Engineer: The target is a CENP-V/GFA domain-containing protein from Gammaproteobacteria, and the binder is an antibody Fv.

Target sequence: MIKMDFFTGSCLCGNVSITINGPIEHVIHCHCRMCQKSHGSSYASFGLVRKENITIRANDSISSYRSSISVTRSFCRKCGSNIEWNDNSNYNSKYRSFSLGLLDSEFSPSSEEHIFMTEHPLWDKSSD

Starting design: VH: QITLKESGPTLVKPTQTLTLTCTVSGFSLTKYAVHWIRQPPGKALEWLGVIFKLGYAEYNAAFMSRLTITKDNSKNQVVLTMNNMDPVDTATYYCARLNDKLSAFDYWGQGTLVTVSS VL: DIQMTQSPSSLSASVGDRVTITCKASQDIYIRLAWYQQKPGKAPKLLIYDASNRYTGVPDRFSGSGYGTDFTFTISSLQPEDIATYFCQQSIESPYTFGQGTKLEIK

Structure prediction before any mutation:
């Protein structure tokens, strides 16, 4: 049996699109202060896919911000949607991390983790 | 009984690579992140980095060019590798578990002193 | 990085004395401040989390308070077994940072 996971996504204005031919193997919810600032939220959610399985189109609409020595965050320069998080020093370099909110396809994660939970902001007091 | 224990060499020469192993018991590495923290003699503790439940690691920017943290869940082991050691890296090295509900490190290893000298 | 300035660096007091240690953060950390005790050759032990909550099994004589940038740790009546070094630590923002510690001795 050949089962092909297939997902599509887009930024708010539609100028950036993603196509995923394969599983979204992990979901990471990052509560760190940089993710709070970059996403305007209490945390940012990323889908991890193998590098060969994701294609991002409309690169002329993508801008990047180097938020640390090793981390670059990309976004649509027309609408502001966050696209990717890239860590050049990540020893587990087989994955790309895309903003999970870009998905237009239905998706239910089988593997997920919340990281830097101690940094979760006070103003988001209830997650239950 | 929750324990963490650091093991590895206590003496390293400058430019050599340090490898330390943290062996955990009483909890699963699939359920808790483990952090590395060091203390140079007479100085404050310094946070080095963390390895999360799914194997993703993050590092203090001050050390990230020289650090790698990995783990083997089945062996209950977390491994710190630090390249290009220098005498200023002489410190007691700890592994510790962070409890998200407490926003604090609730269990620490005893620490191992690593001396870097010729 | 958030700097944690702890004072005093060392302290001598008599059994029964009230002991106060302070910790100041270089920026607002809300209540994300923990206090640890470490005896020579032993693992650090968590005493206080989120500025003011005693960890399980910690005696009533240990307390903490503070919000924002200024935090206080108090031992209300010093006991002989309290000889140790005490550290504060912020957990609001990585890299997590520690005070340099206060070495407490009994006269």
């Amino acid at each position: 049996m050949i089962k092909m996971d297939f997902f599509t996504g887009s930024c708010l204005c539609g100028n950036v699109s993603i196509t995923i031919n394969g599983p979204i193997e992990h979901v990471i919810h990052c509560h760190c202060r940089m993710c709070q600032k970059s996403h305007g939220s209490s945390y940012a959610s990323f889908g991890l896919v193998r590098k060969e399985n994701i294609t991002i189109r409309a690169n002329d609409s993508i801008s990047s911000y180097r938020s640390s020595i090793s981390v670059t965050r990309s976004f649509c320069r027309k609408c502001g949607s966050n696209i990717e998080w890239n860590d050049n020093s990540n020893y587990n370099s087989k994955y790309r991390s895309f903003s999970l909110g870009l998905l237009d396809s239905e998706f239910s994660p089988s593997s997920e983790e919340h990281i830097f939970m101690t940094e979760h902001p006070l103003w988001d007091k209830s997650s239950d | 009984q929750i324990t963490l224990k650091e093991s590895g060499p206590t003496l390293v020469k400058p430019t050599q690579t340090l490898t330390l192993t943290c062996t955990v018991s009483g909890f699963s590495l699939t359920k808790y992140a483990v952090h590395w923290i060091r203390q140079p003699p007479g100085k404050a503790l310094e946070w080095l980095g963390v390895i999360f439940k799914l194997g993703y690691a993050e590092y203090n920017a001050a050390f990230m060019s020289r650090l790698t943290i990995t783990k083997d869940n089945s062996k209950n082991q977390v491994v710190l590798t630090m390249n290009n050691m220098d005498p200023v890296d002489t410190a007691t090295y700890y592994c510790a578990r962070l409890n998200d509900k407490l926003s604090a490190f609730d269990y620490w290893g005893q620490g191992t002193l690593v001396t870097v000298s010729s | 990085d958030i700097q944690m300035t702890q004072s005093p660096s060392s302290l001598s007091a008599s059994v029964g004395d009230r002991v106060t240690i302070t910790c100041k953060a270089s920026q607002d950390i809300y209540i994300r401040l923990a206090w640890y005790q470490q005896k020579p050759g032993k693992a650090p032990k968590l005493l206080i989390y989120d500025a003011s909550n005693r960890y399980t099994g910690v005696p009533d004589r240990f307390s903490g308070s503070g919000y924002g940038t200024d935090f206080t740790f108090t031992i209300s009546s010093l006991q002989p077994e309290d000889i140790a070094t005490y550290f504060c630590q912020q957990s609001i923002e990585s890299p997590y940072t520690f005070g340099q510690g206060t070495k407490l001795e009994i006269k």

Where does the antibody sit?

Analyst: It covers the target's strand residues E112, E113 and I115, the stretch from F116 to L122, and nearby I28, R33, W85 and D87. Antibody residues carry HC or LC for heavy or light chain, and numbering is sequential along each. Every structure and outcome here is computed, not measured.

Engineer: Is the binder improved by HC K53L, in CDR-H2?

Analyst: It appears not; predicted binding worsens sharply. HC K53 rests against target E113 and hydrogen-bonds to it through the backbone, whereas the mutant cannot be placed reliably. Leucine's branched bulk may fit poorly here.

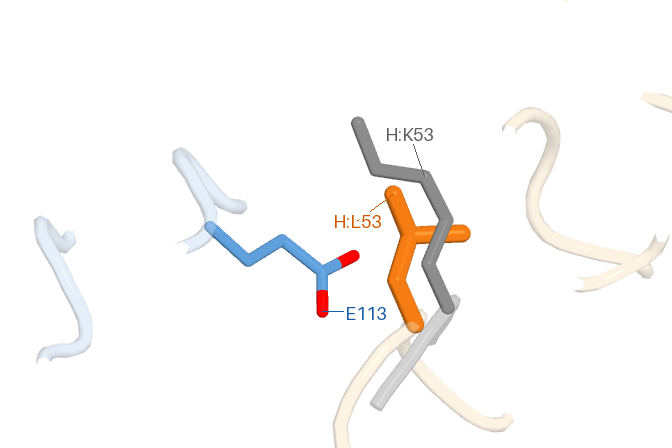
HC K53L overlaid on the earlier pose near E113, with the old side chain gray, the new one orange and target residues blue. Dashes in these pictures mark polar contacts in a single prediction; a bond that most other predictions lack is treated as absent in the text.

Engineer: Is the LC Y30D mutant predicted to bind more strongly?

Analyst: Yes, it appears to, and it becomes the incumbent. This CDR-L1 position touches target L122 as either tyrosine or aspartate, and LC R32 now reaches L122 too. The smaller, acidic side chain may help position that arginine.

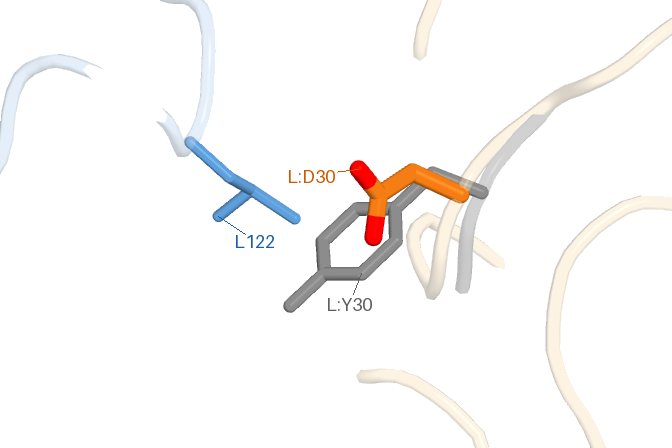
LC Y30D beside target L122.

Engineer: Where does HC F52V with HC Y56W and LC Y96F stand against the incumbent?

Analyst: Far behind in the prediction, with no dependable placement. In the incumbent, HC F52 lies against target E113, I115 and F116, HC Y56 hydrogen-bonds to D87, and LC Y96, in CDR-L3, bonds to T118 and E119. Losing a ring and two hydroxyls could undo these contacts, though no single mutation can be blamed.

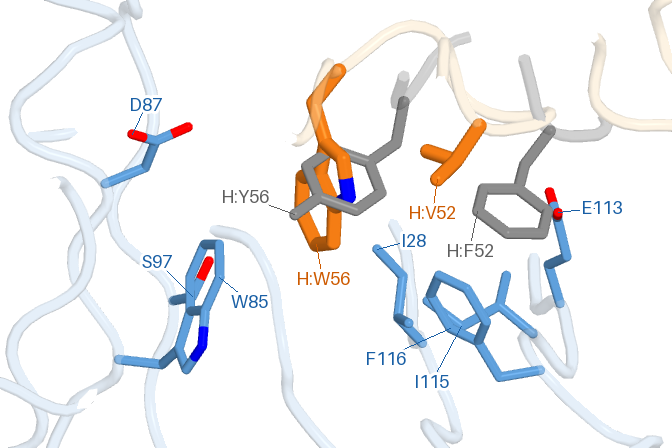
HC Y56W and HC F52V among target W85, D87, E113, I115 and F116.

Engineer: Would HC K53S, HC S103M and LC Y96A together mature affinity?

Analyst: No, predicted affinity erodes severely, and the binding mode becomes uncertain. Alanine cannot make the hydrogen bonds of LC Y96, methionine may crowd target T118 where HC S103 of CDR-H3 sits, and HC S53 offers E113 less surface.

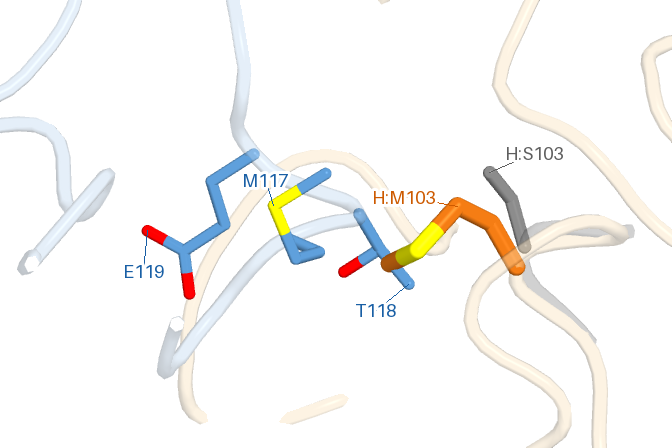
HC S103M overlaid on the earlier pose near target M117, T118 and E119.

Engineer: Does combining HC A57T, HC E58G and LC I92V impair binding?

Analyst: No, predicted binding improves, and all three are kept. HC E58 sits against target F116 but close to the negative D87; glycine only grazes F116 and removes that likely repulsion. HC T57 newly brushes N90 and Y91, while LC V92 stays as peripheral as isoleucine. Charge relief is a plausible explanation, but no mutant isolates it.

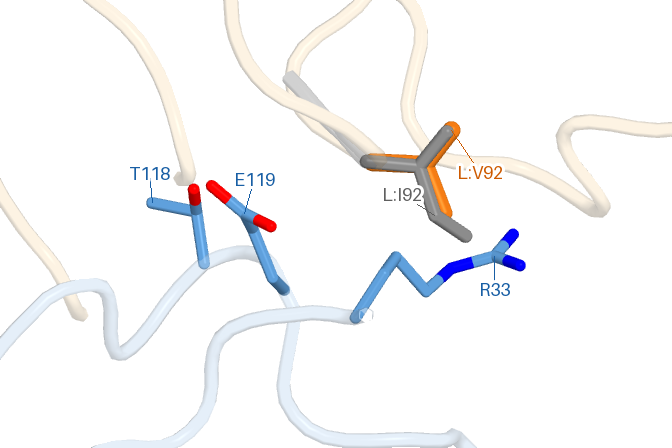
LC I92V near target R33, T118 and E119.

Engineer: Is the binder improved by LC R32Y?

Analyst: It appears not; predicted binding hardly changes, so arginine stays. Tyrosine keeps the contact with target L122 but gives up a hydrogen bond to the T118 backbone, suggesting that this bond is dispensable when a large side chain remains.

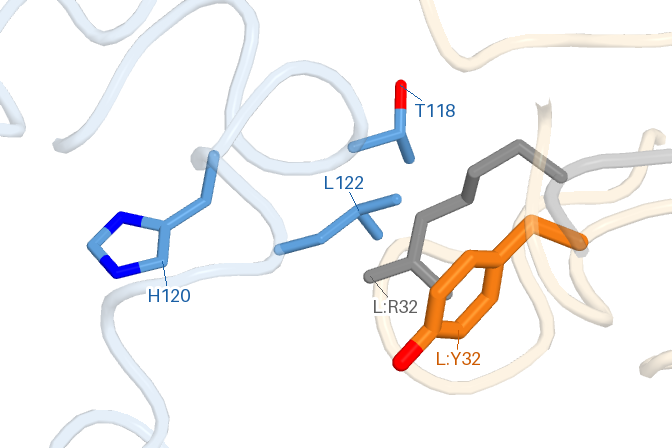
LC R32Y with target T118, H120 and L122.

Engineer: Is the mutant with HC F52W, HC G55M and LC R32L predicted to bind more strongly?

Analyst: No, it appears to bind more weakly. Tryptophan keeps the phenylalanine's partners, methionine settles against target Y91, and LC S94 gains F116. However, HC V50 loses F116, and LC L32 lacks the T118 bond and scarcely reaches L122. Those losses may outweigh the added packing.

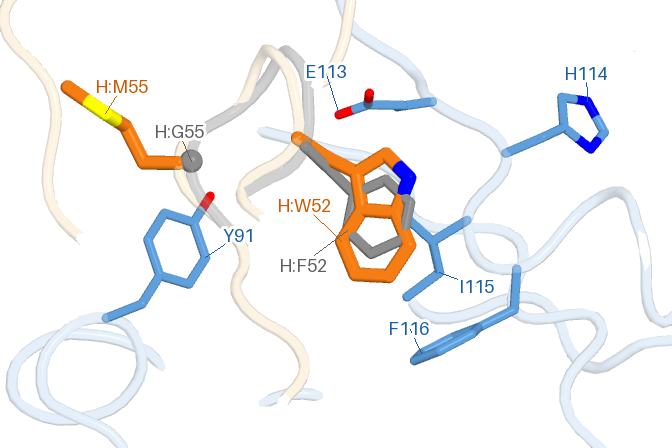
HC F52W and HC G55M near target Y91, E113, I115 and F116.

Engineer: Where does LC Y96R alone stand?

Analyst: Far behind the incumbent, as modelled. The tyrosine leans on target E119 and hydrogen-bonds to it, while arginine yields no trustworthy complex. An opposite charge is apparently no substitute for the ring's shape and its hydroxyl.

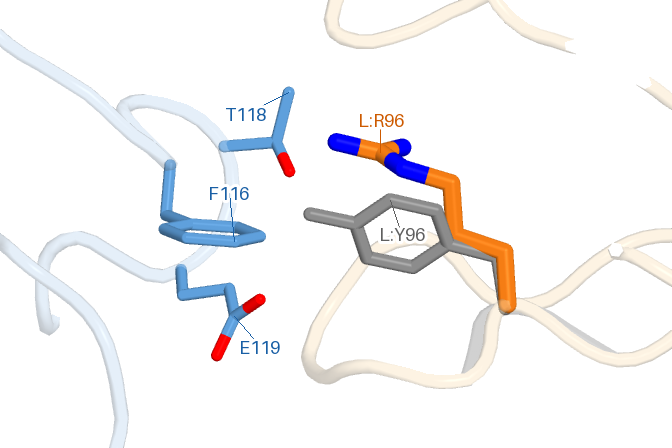
LC Y96R overlaid on the earlier pose near target F116, T118 and E119.

Engineer: Would HC G55N, LC E93G and LC Y96R count as affinity-maturing?

Analyst: No, computed affinity falls steeply, with no reliable placement. HC G55 only skims target Y91, but replacing LC E93 removes a salt bridge to R33. LC Y96R is damaging alone and could account for the result.

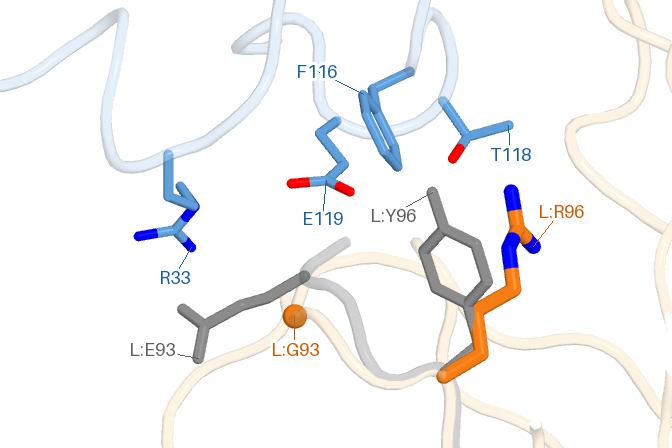
LC Y96R and LC E93G overlaid on the earlier pose near target R33, F116, T118 and E119.

Engineer: Do HC S103L, LC R32L and LC E93Y impair binding?

Analyst: Yes, predicted binding is badly impaired. HC L103 still meets target T118, but LC L32 drops the T118 bond and most contact with L122, and LC Y93 touches R33 without a salt bridge. LC S94 also loses its backbone bond to E119, and HC D100 leaves M117. New packing elsewhere on F116 and T118 seems too little to compensate.

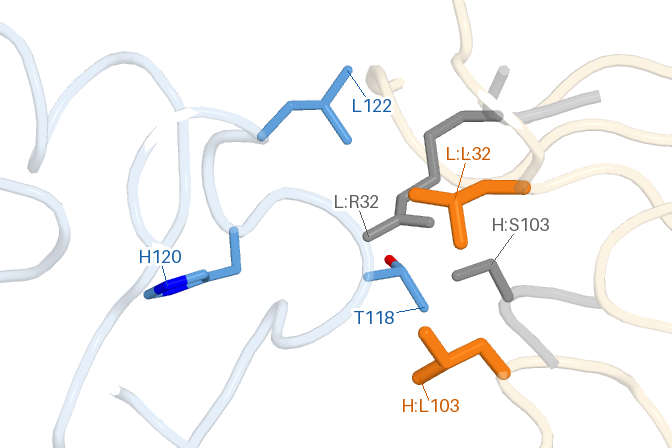
LC R32L and HC S103L around target T118, H120 and L122.

Engineer: Is the binder improved by HC L98S, HC D100L and LC E93H?

Analyst: It appears not; modelled binding is far worse. In CDR-H3, HC S98 loses the leucine's hold on target T118, while HC L100 still meets M117. LC H93 touches R33 without the salt bridge, and LC R32 leaves L122, although HC L54 gains H26. Lost packing and charge pairing may both contribute.

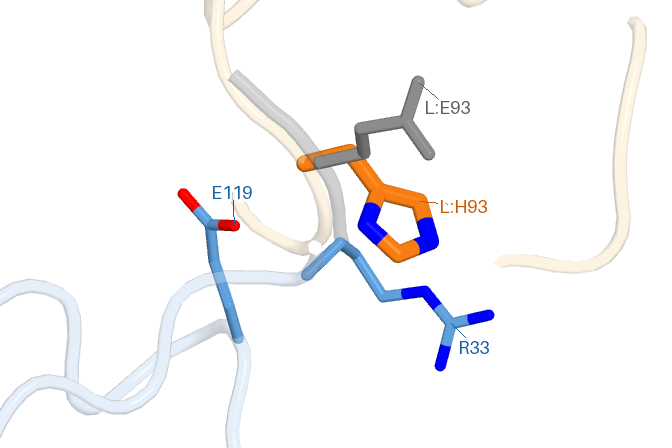
LC E93H near target R33 and E119.

Engineer: Is the mutant with HC L98F, HC S103I and LC S94L predicted to bind more strongly?

Analyst: No, it appears to bind much more weakly, and its position is unresolved. Both HC positions already touch target T118, so larger residues may crowd it. Leucine also lacks the hydroxyl that LC S94 offers E119.

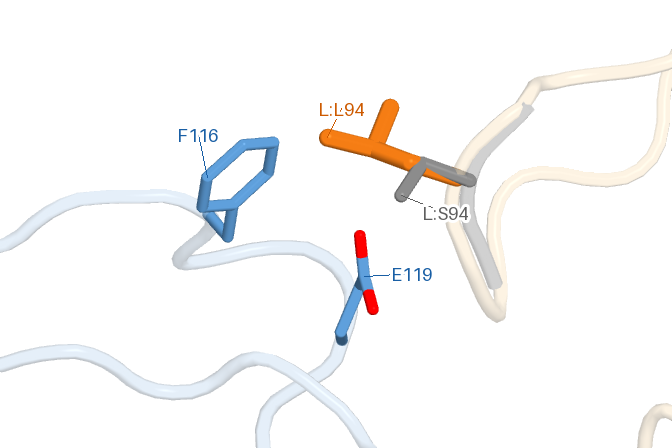
LC S94L overlaid on the earlier pose near target F116 and E119.

Engineer: Where does HC K53A with HC L54I and LC V92R stand?

Analyst: Ahead in the prediction, making it the incumbent. Both HC positions keep their backbone bonds to target E113, and isoleucine adds H26 and I28 to its packing. LC R92, unlike the loosely engaged valine, bonds to the E119 backbone and lies against R33 despite their like charges. These gains may jointly outweigh losing the LC E93 salt bridge, the lysine's packing on E113 and the LC R32 contact with L122.

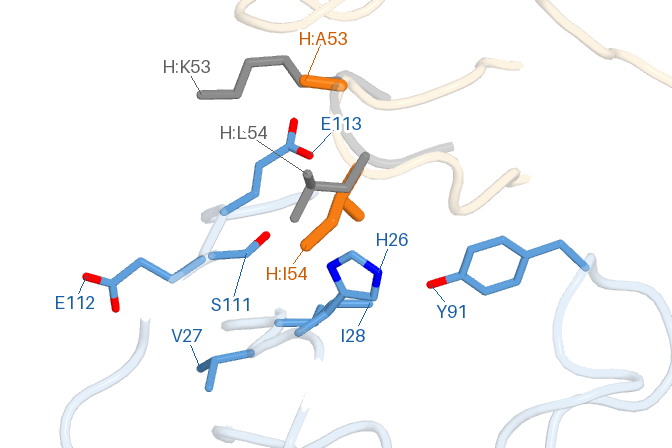
HC L54I and HC K53A beside target H26, I28, E112 and E113.

Engineer: Would HC Y56E, HC S103T and LC S94R mature affinity?

Analyst: No, expected affinity erodes greatly, and no convincing complex emerges. HC Y56 nestles among target I28, W85, N90 and I115 and bonds to D87, which glutamate would probably repel. Arginine may disrupt the LC S94 bonds to E119, and threonine adds bulk beside T118. Their effects cannot be separated.

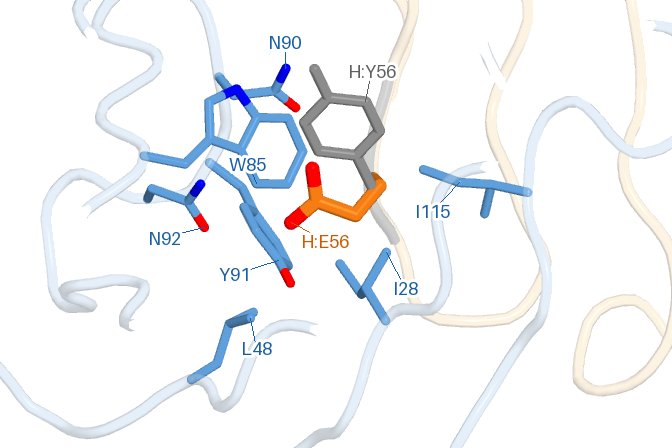
HC Y56E overlaid on the earlier pose among target I28, W85, N90 and I115.

Engineer: Which design is best overall?

Analyst: The one carrying HC K53A, L54I, A57T and E58G with LC Y30D and I92R, the last reached through valine. It is predicted to bind far better than the start, with a confidently modelled interface.

Final design: VH: QITLKESGPTLVKPTQTLTLTCTVSGFSLTKYAVHWIRQPPGKALEWLGVIFAIGYTGYNAAFMSRLTITKDNSKNQVVLTMNNMDPVDTATYYCARLNDKLSAFDYWGQGTLVTVSS VL: DIQMTQSPSSLSASVGDRVTITCKASQDIDIRLAWYQQKPGKAPKLLIYDASNRYTGVPDRFSGSGYGTDFTFTISSLQPEDIATYFCQQSRESPYTFGQGTKLEIK

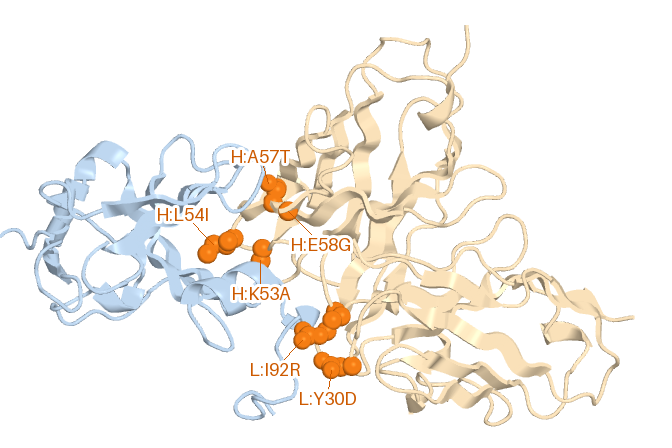
The final complex, with the target pale blue, the binder pale orange and side chains differing from the start as orange spheres.

Engineer: What does this target want from a binder?

Analyst: The predictions favor two anchoring regions, though much of the evidence comes from combined mutations. In CDR-H2, aromatic HC F52 and HC Y56 cover the surface around target I115, while small HC A53 and branched HC I54 hold E113 through their backbones. In CDR-L3, LC S91, LC R92, LC S94 and LC Y96 hydrogen-bond to target T118 and E119, supported by hydrophobic HC L98 and compact HC S103. LC 32 accepts arginine or tyrosine.

The clearest things to avoid are leucine at HC 53 and arginine at LC 96. More tentatively, the predictions disfavor acids near target D87, extra bulk at HC 103, leucine at LC 32, and removing the hydroxyls that face target E119.